Researcher: A lone methionine lies among the helices of this site on the Plasmodium RESA N-terminal domain-containing protein.

The target is: MSENKSTGKLLVSESIVCIKRYFDLHDATVVSINELIRIILHRSANPGAGFDEAGELEDLLKNELSYAFIKEYEAVKLALKDLKVCLDDMKRLKGSIQQIEDWAHAAGGAHSVIHSLRTFFKSALIHFRRDYRLKKKLHEALIHVDGACENEINRLQLMWKESPFLFTILHKYQVNKIIIEGKQFLQRAQRR

The starting minibinder is: MKIKEIDLKKFVELILMARQFFPDDDDDDLDAFDKIAISILKENGNEKLIEEYLKNKNKISKKK

This is the structural model for those sequences.
């Protein structure tokens, strides 16, 4: 009894933390993406005279914004690694939750929040994975985007900021409801 | 859950753009994009945006 209750409490806690961490990382990447876009647009408005002659990387490193660009680009790269860790954790948690729910059916009791988390991960994990894949492709595209094409740059920024697969998780799979249910479960378990 | 029409229009535009980044995972991922877009639009009662989504999806396919 205490082992299954303690394992269930741990799985709910880890799941809520992991889900929230993904969204927190997303929000942080939006800040860095906004700064990258600003640098790209400013760089295109003030091109260096020798850019054609000196090569793209050397000119980027030589102008006063090249350090700022590299700093923000690397920050997004690190955040993408952290998003991948969140995905790997969600996959592990999905499996662990499935095992616990299978065992709980024999005991004649289903934990409502464990079932909700199983259903959530079954439905939403693919969309988290698609969001991550999209962000990786957008991050790579920022190196090659033509700074003079302001419409293309704004489109990339909007797609990152709004993140259509996160929109789907938020509005179709009711992630906020799952977080609230998980917190309420943990509060009740804490009284003991 | 009520989603404003302007947010639904933005969602349609964004999912159509996102489809263009997934050419390697052909029919399965593309079908999933379509199913999710249509499902959200149906849940919000916006058949006009479903028609716009399908029309613009076909335009993108013909360009390839």
């Amino acid at each position: 009894m205490s082992e299954n209750k303690s394992t269930g409490k741990l799985l709910v806690s880890e799941s809520i933390v992991c889900i929230k961490r993904y969204f927190d990382l997303h929000d942080a990447t939006v800040v860095s993406i906004n700064e990258l876009i600003r640098i790209i647009l400013h760089r295109s408005a003030n091109p260096g005279a020798g850019f054609d002659e000196a090569g793209e990387l050397e000119d980027l490193l030589k102008n006063e914004l090249s350090y700022a660009f590299i700093k923000e680009y690397e920050a997004v790269k690190l955040a993408l690694k952290d998003l991948k860790v969140c995905l790997d954790d969600m996959k592990r948690l999905k499996g662990s939750i499935q095992q616990i729910e299978d065992w709980a059916h024999a005991a004649g009791g289903a934990h409502s929040v464990i079932h909700s988390l199983r259903t959530f991960f079954k439905s939403a994990l693919i969309h988290f994975r698609r969001d991550y894949r999209l962000k990786k492709k957008l991050h790579e595209a920022l190196i090659h985007v033509d700074g003079a094409c302001e419409n293309e740059i704004n489109r990339l920024q909007l797609m990152w900021k709004e993140s259509p697969f996160l929109f789907t998780i938020l509005h179709k799979y009711q992630v906020n409801k799952i977080i609230i249910e998980g917190k309420q479960f943990l509060q009740r378990a804490q009284r003991r | 859950m009520k989603i404003k029409e302007i947010d639904l229009k933005k969602f349609v535009e964004l999912i159509l753009m996102a489809r263009q980044f997934f050419p390697d995972d052909d029919d399965d991922d593309l079908d999933a994009f379509d199913k999710i877009a249509i499902s959200i639009l149906k849940e919000n009662g916006n058949e006009k945006l479903i028609e716009e989504y399908l029309k613009n999806k076909n335009k993108i396919s013909k360009k390839k």

Modeller: All structures and binding effects here are computed from modelled interfaces, not measured. Residues numbered above 100 are the target's, including that methionine, Met159. The rest are the binder's unless I say otherwise.

Researcher: Does p.Asp25Tyr + p.Ile36Thr + p.Ser39Tyr strengthen or weaken the complex?

Modeller: It is predicted to weaken it, leaving no reliable pose. Asp25 has no stable partner, but Ile36 rests against His127 and Thr168, and Ser39 hydrogen-bonds to Lys172. Shrinking the former or enlarging the latter may unsettle the second helix.

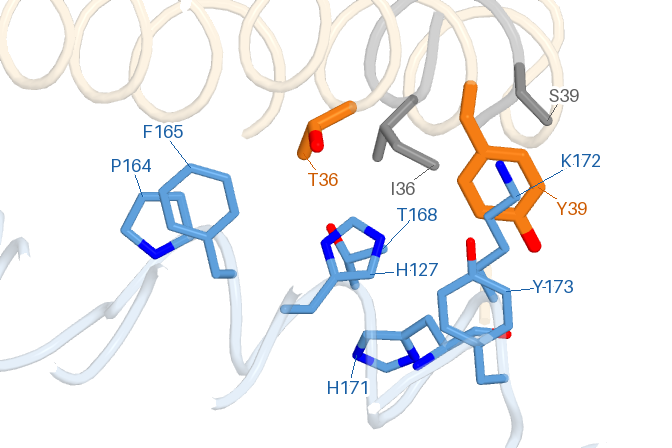
Swaps p.Ile36Thr + p.Ser39Tyr near His127, Thr168 and Lys172, with old side chains gray, new ones orange and target residues blue. Only one of the repeated predictions is pictured each time, with dashes for its possible hydrogen bonds; the text goes by what most predictions agree on, which may be fewer bonds.

Researcher: How does p.Lys10Met + p.Asp29Arg + p.Phe33Leu affect binding strength?

Modeller: Predicted strength drops sharply, and the placement becomes uncertain. In the incumbent, our best design so far, Lys10 meets Glu162, Phe33 meets Phe165, and Asp29 forms salt bridges with Arg130 and Arg133. An arginine facing those arginines plausibly brings repulsion.

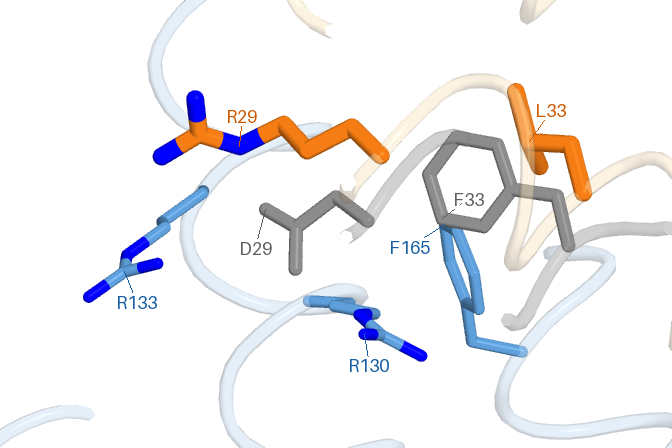
Swaps p.Asp29Arg + p.Phe33Leu with Arg130, Arg133 and Phe165.

Researcher: Would the p.Met1Leu + p.Phe22Tyr + p.Phe33Tyr variant bind weaker or stronger?

Modeller: Weaker, most likely. Tyr22 adds a hydrogen bond to the Arg130 backbone, and Tyr33 keeps Phe165. But residue 1 leaves His171 for a patch including Leu170 and Val175, while Ile3 loses Phe167 and His171. That rearrangement may outweigh the gains.

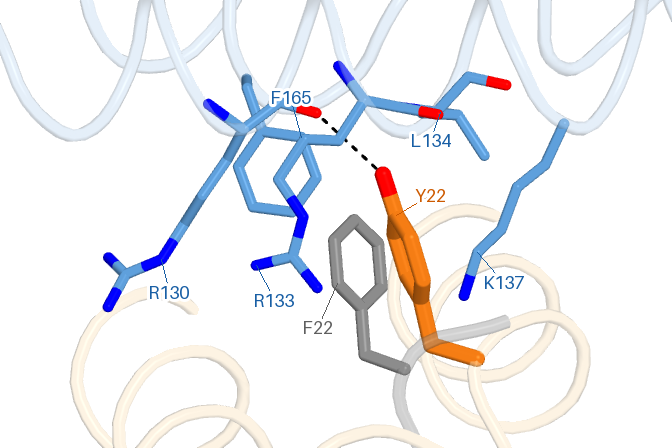
Swap p.Phe22Tyr with Arg130, Arg133, Leu134 and Lys137.

Researcher: Does p.Leu14Thr gain or lose affinity?

Modeller: It gains predicted affinity and becomes the incumbent. Threonine keeps leucine's partners on the first helix, Leu158, Met159, Glu162 and Pro164, and Glu13 now reaches Leu158. Perhaps a smaller, more polar side chain sits more comfortably beside Glu162.

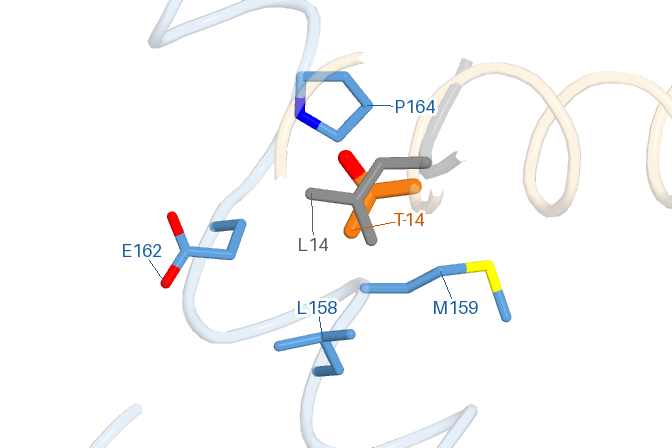
Swap p.Leu14Thr with Leu158, Met159, Glu162 and Pro164.

Researcher: Does p.Ile3Ser strengthen or weaken the complex?

Modeller: It weakens the modelled complex greatly. Ile3, in the N-terminal loop, lies against Phe167 and His171, whereas serine holds nothing steadily. Contacts shift elsewhere too, suggesting that a nonpolar side chain here anchors this end.

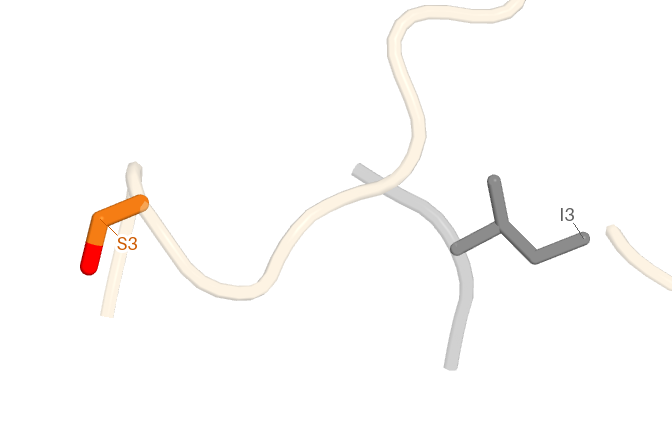
Swap p.Ile3Ser, with the old binder laid onto the new pose and no target residue close enough to draw.

Researcher: What is the impact of p.Phe11Tyr + p.Ala18Glu + p.Ile36Leu?

Modeller: Computed binding strength falls steeply, with no dependable pose. Phe11 covers Pro164 and Phe167, Ala18 faces Leu134, and Ile36 meets His127 and Thr168. Burying a glutamate against leucine could be costly, though these swaps cannot be separated.

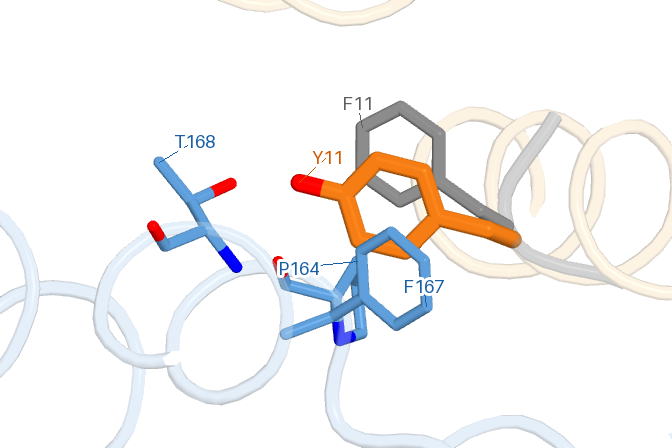
Swap p.Phe11Tyr laid onto the earlier pose, with Pro164, Phe167 and Thr168.

Researcher: Would p.Phe21Asn bind weaker or stronger than the incumbent?

Modeller: Much weaker, most likely, with no convincing placement. The Phe21 ring nestles among Leu134, Lys137, Leu138, Leu156 and Met159, and its backbone hydrogen-bonds to Lys137. Small, polar asparagine presumably cannot fill that largely hydrophobic pocket.

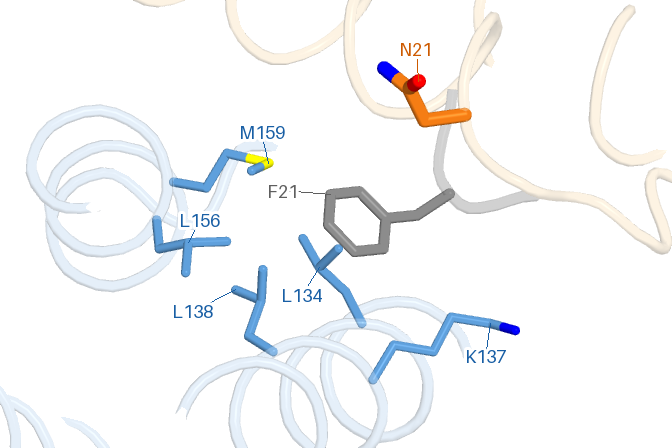
Swap p.Phe21Asn laid onto the earlier pose, with Leu134, Leu138, Leu156 and Met159.

Researcher: Does p.Ile3Tyr + p.Phe11Gln + p.Ile40Tyr gain or lose affinity?

Modeller: It loses a great deal of predicted affinity. Gln11 hydrogen-bonds to Glu162 and Tyr40 to Thr168, but residue 11 gives up Pro164, residue 3 trades His171 for Leu170, and Glu13 and Thr14 leave Leu158. New polar bonds apparently fail to repay the disturbed packing.

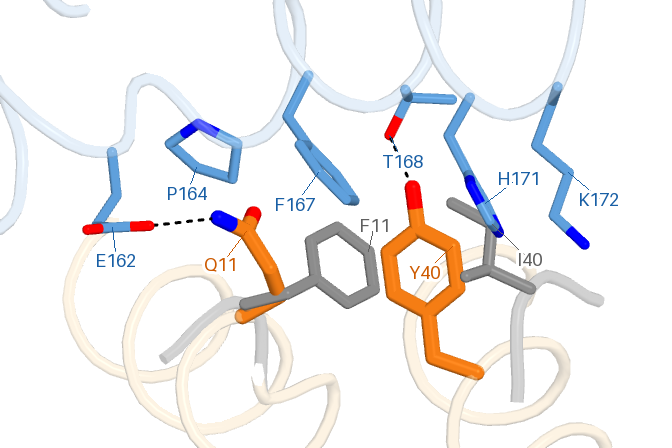
Swaps p.Ile40Tyr + p.Phe11Gln with Glu162, Pro164, Phe167 and Thr168.

Researcher: Does p.Glu13Gly + p.Met17Tyr + p.Phe33Ile strengthen or weaken the complex?

Modeller: It weakens it substantially in the prediction. Tyr17 retains Arg155 and Met159, and Ile33 retains Phe165, but residue 13 loses Leu158 and Phe22 loses Leu134. These changes only partly explain the drop; glycine may also destabilize the first helix.

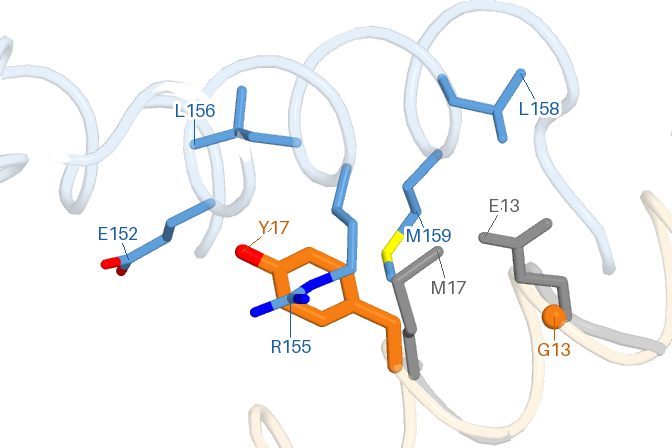
Swaps p.Met17Tyr + p.Glu13Gly with Arg155, Leu158 and Met159.

Researcher: What does p.Glu13Val + p.Thr14Phe + p.Asp29Trp do to binding strength?

Modeller: Expected strength decreases heavily, and no trustworthy pose emerges. Valine replaces the glutamate touching Leu158, phenylalanine may crowd threonine's spot between Met159 and Pro164, and tryptophan cannot make the salt bridges to Arg130 and Arg133.

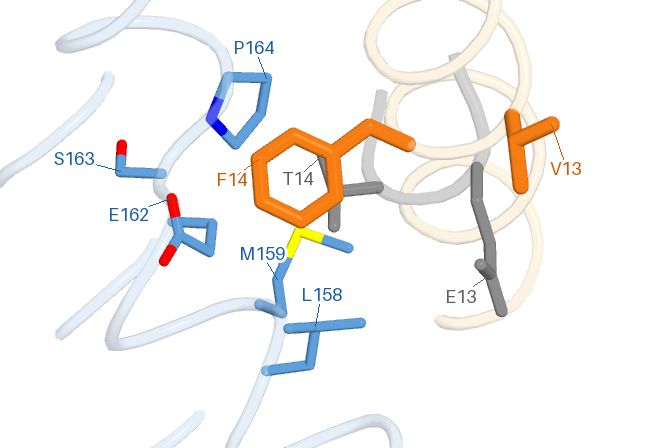
Swaps p.Thr14Phe + p.Glu13Val with Leu158, Met159, Glu162 and Pro164.

Researcher: Would p.Asp7Lys + p.Ala18Val + p.Gln20Glu bind weaker or stronger?

Modeller: Much stronger, most likely, so all these swaps enter the incumbent. Residue 7 still only grazes Phe167. Val18 extends alanine's Leu134 contact to Met159 and Phe165, and Glu20 forms a salt bridge with Arg155 where glutamine had no steady partner. Phe33 also gains His127 and Thr168, although Phe21 loses its backbone hydrogen bond. Fuller packing and charge pairing may both contribute.

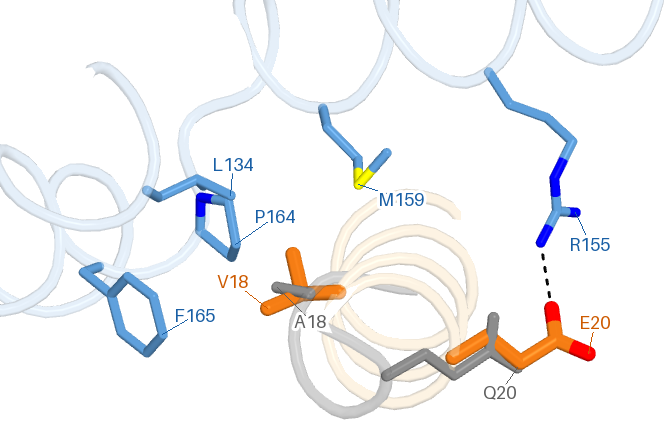
Swaps p.Ala18Val + p.Gln20Glu with Leu134, Arg155, Met159 and Phe165.

Researcher: Does p.Met1Gln + p.Leu30Ala + p.Phe33Tyr gain or lose affinity?

Modeller: It loses affinity in the model. The faint contacts of Met1 with His171 and Leu30 with Phe165 vanish. Tyr33 keeps Phe165 but drops His127, Arg130 and Thr168, which a new salt bridge from Asp25 to Lys137 seemingly cannot offset.

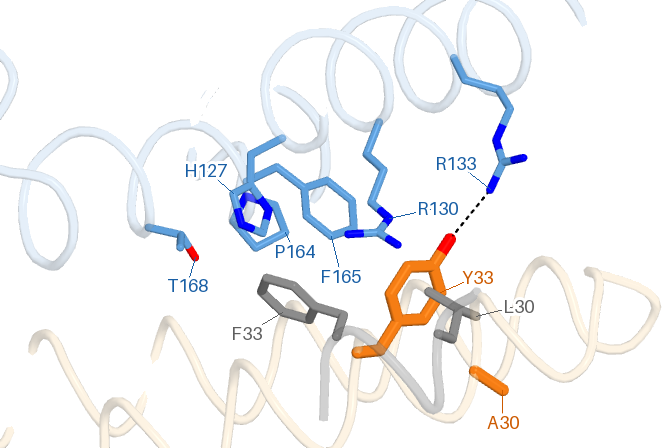
Swaps p.Phe33Tyr + p.Leu30Ala with His127, Arg130, Phe165 and Thr168.

Researcher: Does p.Pro23Trp strengthen or weaken the complex?

Modeller: The prediction is that it weakens it. Pro23, between the helices, merely brushes Lys137, and tryptophan finds no lasting partner. Despite gains elsewhere, Phe33 loses His127, Arg130 and Thr168, so proline's rigidity may help position the second helix.

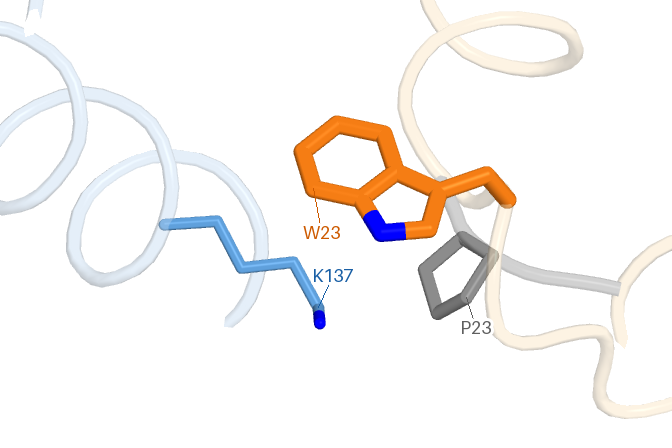
Swap p.Pro23Trp with Lys137.

Researcher: How does p.Met17Tyr + p.Phe33Glu + p.Ile40Asn change binding strength?

Modeller: Predicted strength decreases greatly, leaving the pose unresolved. Met17 lies along Arg155, Leu158 and Met159, where tyrosine may be too bulky. The other swaps put polar groups where Phe33 covers Phe165 and Ile40 meets Thr168 and Lys172, probably sacrificing hydrophobic burial.

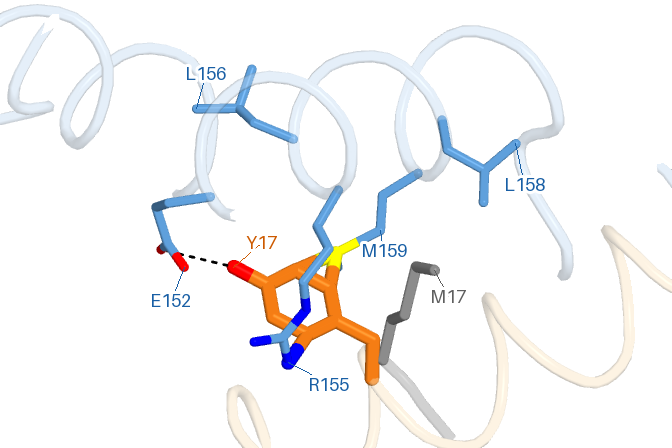
Swap p.Met17Tyr with Arg155, Leu158 and Met159.

Researcher: Would p.Ile3Val + p.Met17Ala + p.Phe22Tyr bind weaker or stronger?

Modeller: Stronger, most likely, making this the incumbent. Val3 preserves the Phe167 and His171 contacts. Ala17 keeps only Met159, while Glu13 regains Leu158. Tyr22 stays against Leu134 and Lys137 and adds a hydrogen bond to the Leu134 backbone. That may help, but Tyr22 also appears in an earlier losing variant, so no single swap earns the credit.

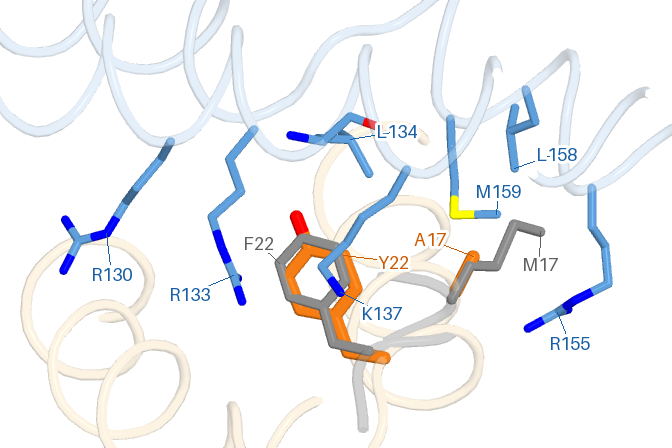
Swaps p.Phe22Tyr + p.Met17Ala with Leu134, Lys137, Arg155 and Met159.

Researcher: Does p.Lys7Asn + p.Lys10Tyr + p.Ile15Phe gain or lose affinity?

Modeller: It loses much of its computed affinity. Tyr10 keeps Leu158 and adds a hydrogen bond to Glu162, but Asn7 no longer brushes Phe167, and residue 15 loses Phe165. Val3 leaves Phe167 and His171, and Phe11 leaves Pro164, suggesting that the larger rings displace this end of the binder.

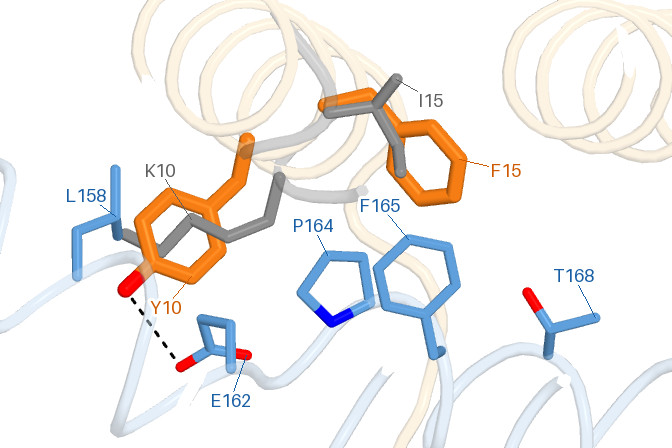
Swaps p.Lys10Tyr + p.Ile15Phe with Leu158, Glu162, Pro164 and Phe165.

Researcher: Does p.Phe21Leu strengthen or weaken the complex?

Modeller: It is expected to weaken it severely, with no credible pose. Phe21 occupies the same pocket, now also touching Ala141. Since leucine fares badly as asparagine does, hydrophobicity alone seems insufficient; the ring's size and shape probably matter.

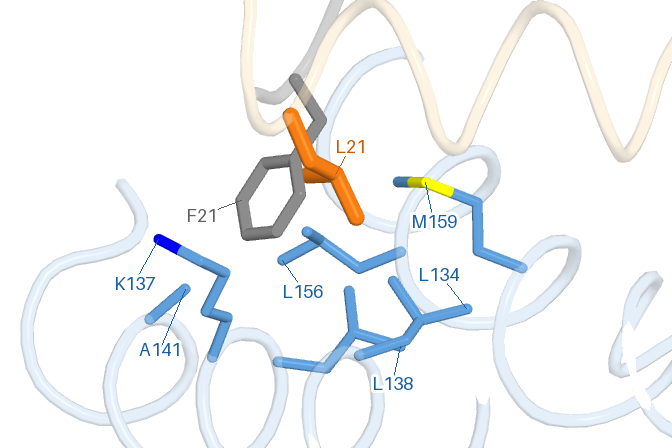
Swap p.Phe21Leu laid onto the earlier pose, with Leu134, Leu138, Ala141, Leu156 and Met159.

Researcher: What is the impact of p.Lys7Glu?

Modeller: Predicted binding strength is essentially unaffected, and the incumbent stays. Both side chains only skim Phe167, with glutamate also grazing His171. Lys10 gains a salt bridge to Glu162 but loses Leu158, and Tyr22 loses its hydrogen bond. Charge at this peripheral position appears to matter little.

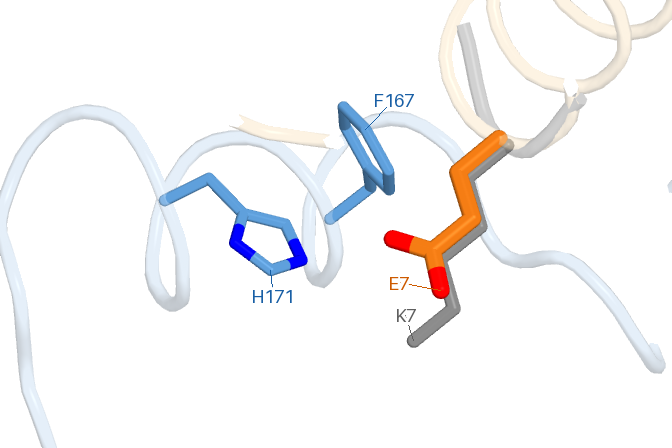
Swap p.Lys7Glu with Phe167 and His171.

Researcher: Which design is best overall?

Modeller: The one carrying p.Ile3Val + p.Asp7Lys + p.Leu14Thr + p.Met17Ala + p.Ala18Val + p.Gln20Glu + p.Phe22Tyr. It has a confidently modelled interface and is predicted to bind far better than the start.

Its sequence is: MKVKEIKLKKFVETILAVREFYPDDDDDDLDAFDKIAISILKENGNEKLIEEYLKNKNKISKKK

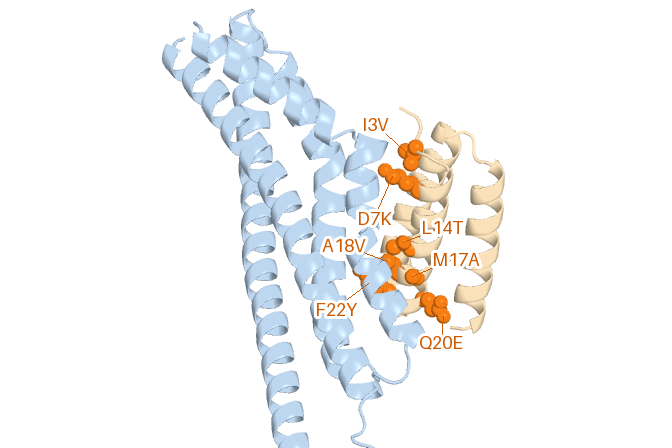
The final complex, with the target pale blue, the binder pale orange and side chains that differ from the start as orange spheres.

Researcher: What does this target want from a binder?

Modeller: The predictions most clearly favor phenylalanine at 21 in the pocket around Leu134 and Met159, a branched nonpolar residue at 3 against Phe167 and His171, compact threonine at 14, and proline at 23.

With less certainty, because the swaps come in groups, they favor alanine at 17, valine at 18, and phenylalanines at 11 and 33 against Phe167 and Phe165. Acidic residues suit the basic rim: Glu20 pairs with Arg155, Asp26 with Arg133 and Lys137, Asp29 with Arg130, and Glu43 with Lys172.

They argue against shrinking the ring at 21, putting polar groups on the hydrophobic anchors, crowding the first helix with new aromatics, or removing the acid at 29. Extra hydrogen bonds do not appear to compensate for lost packing.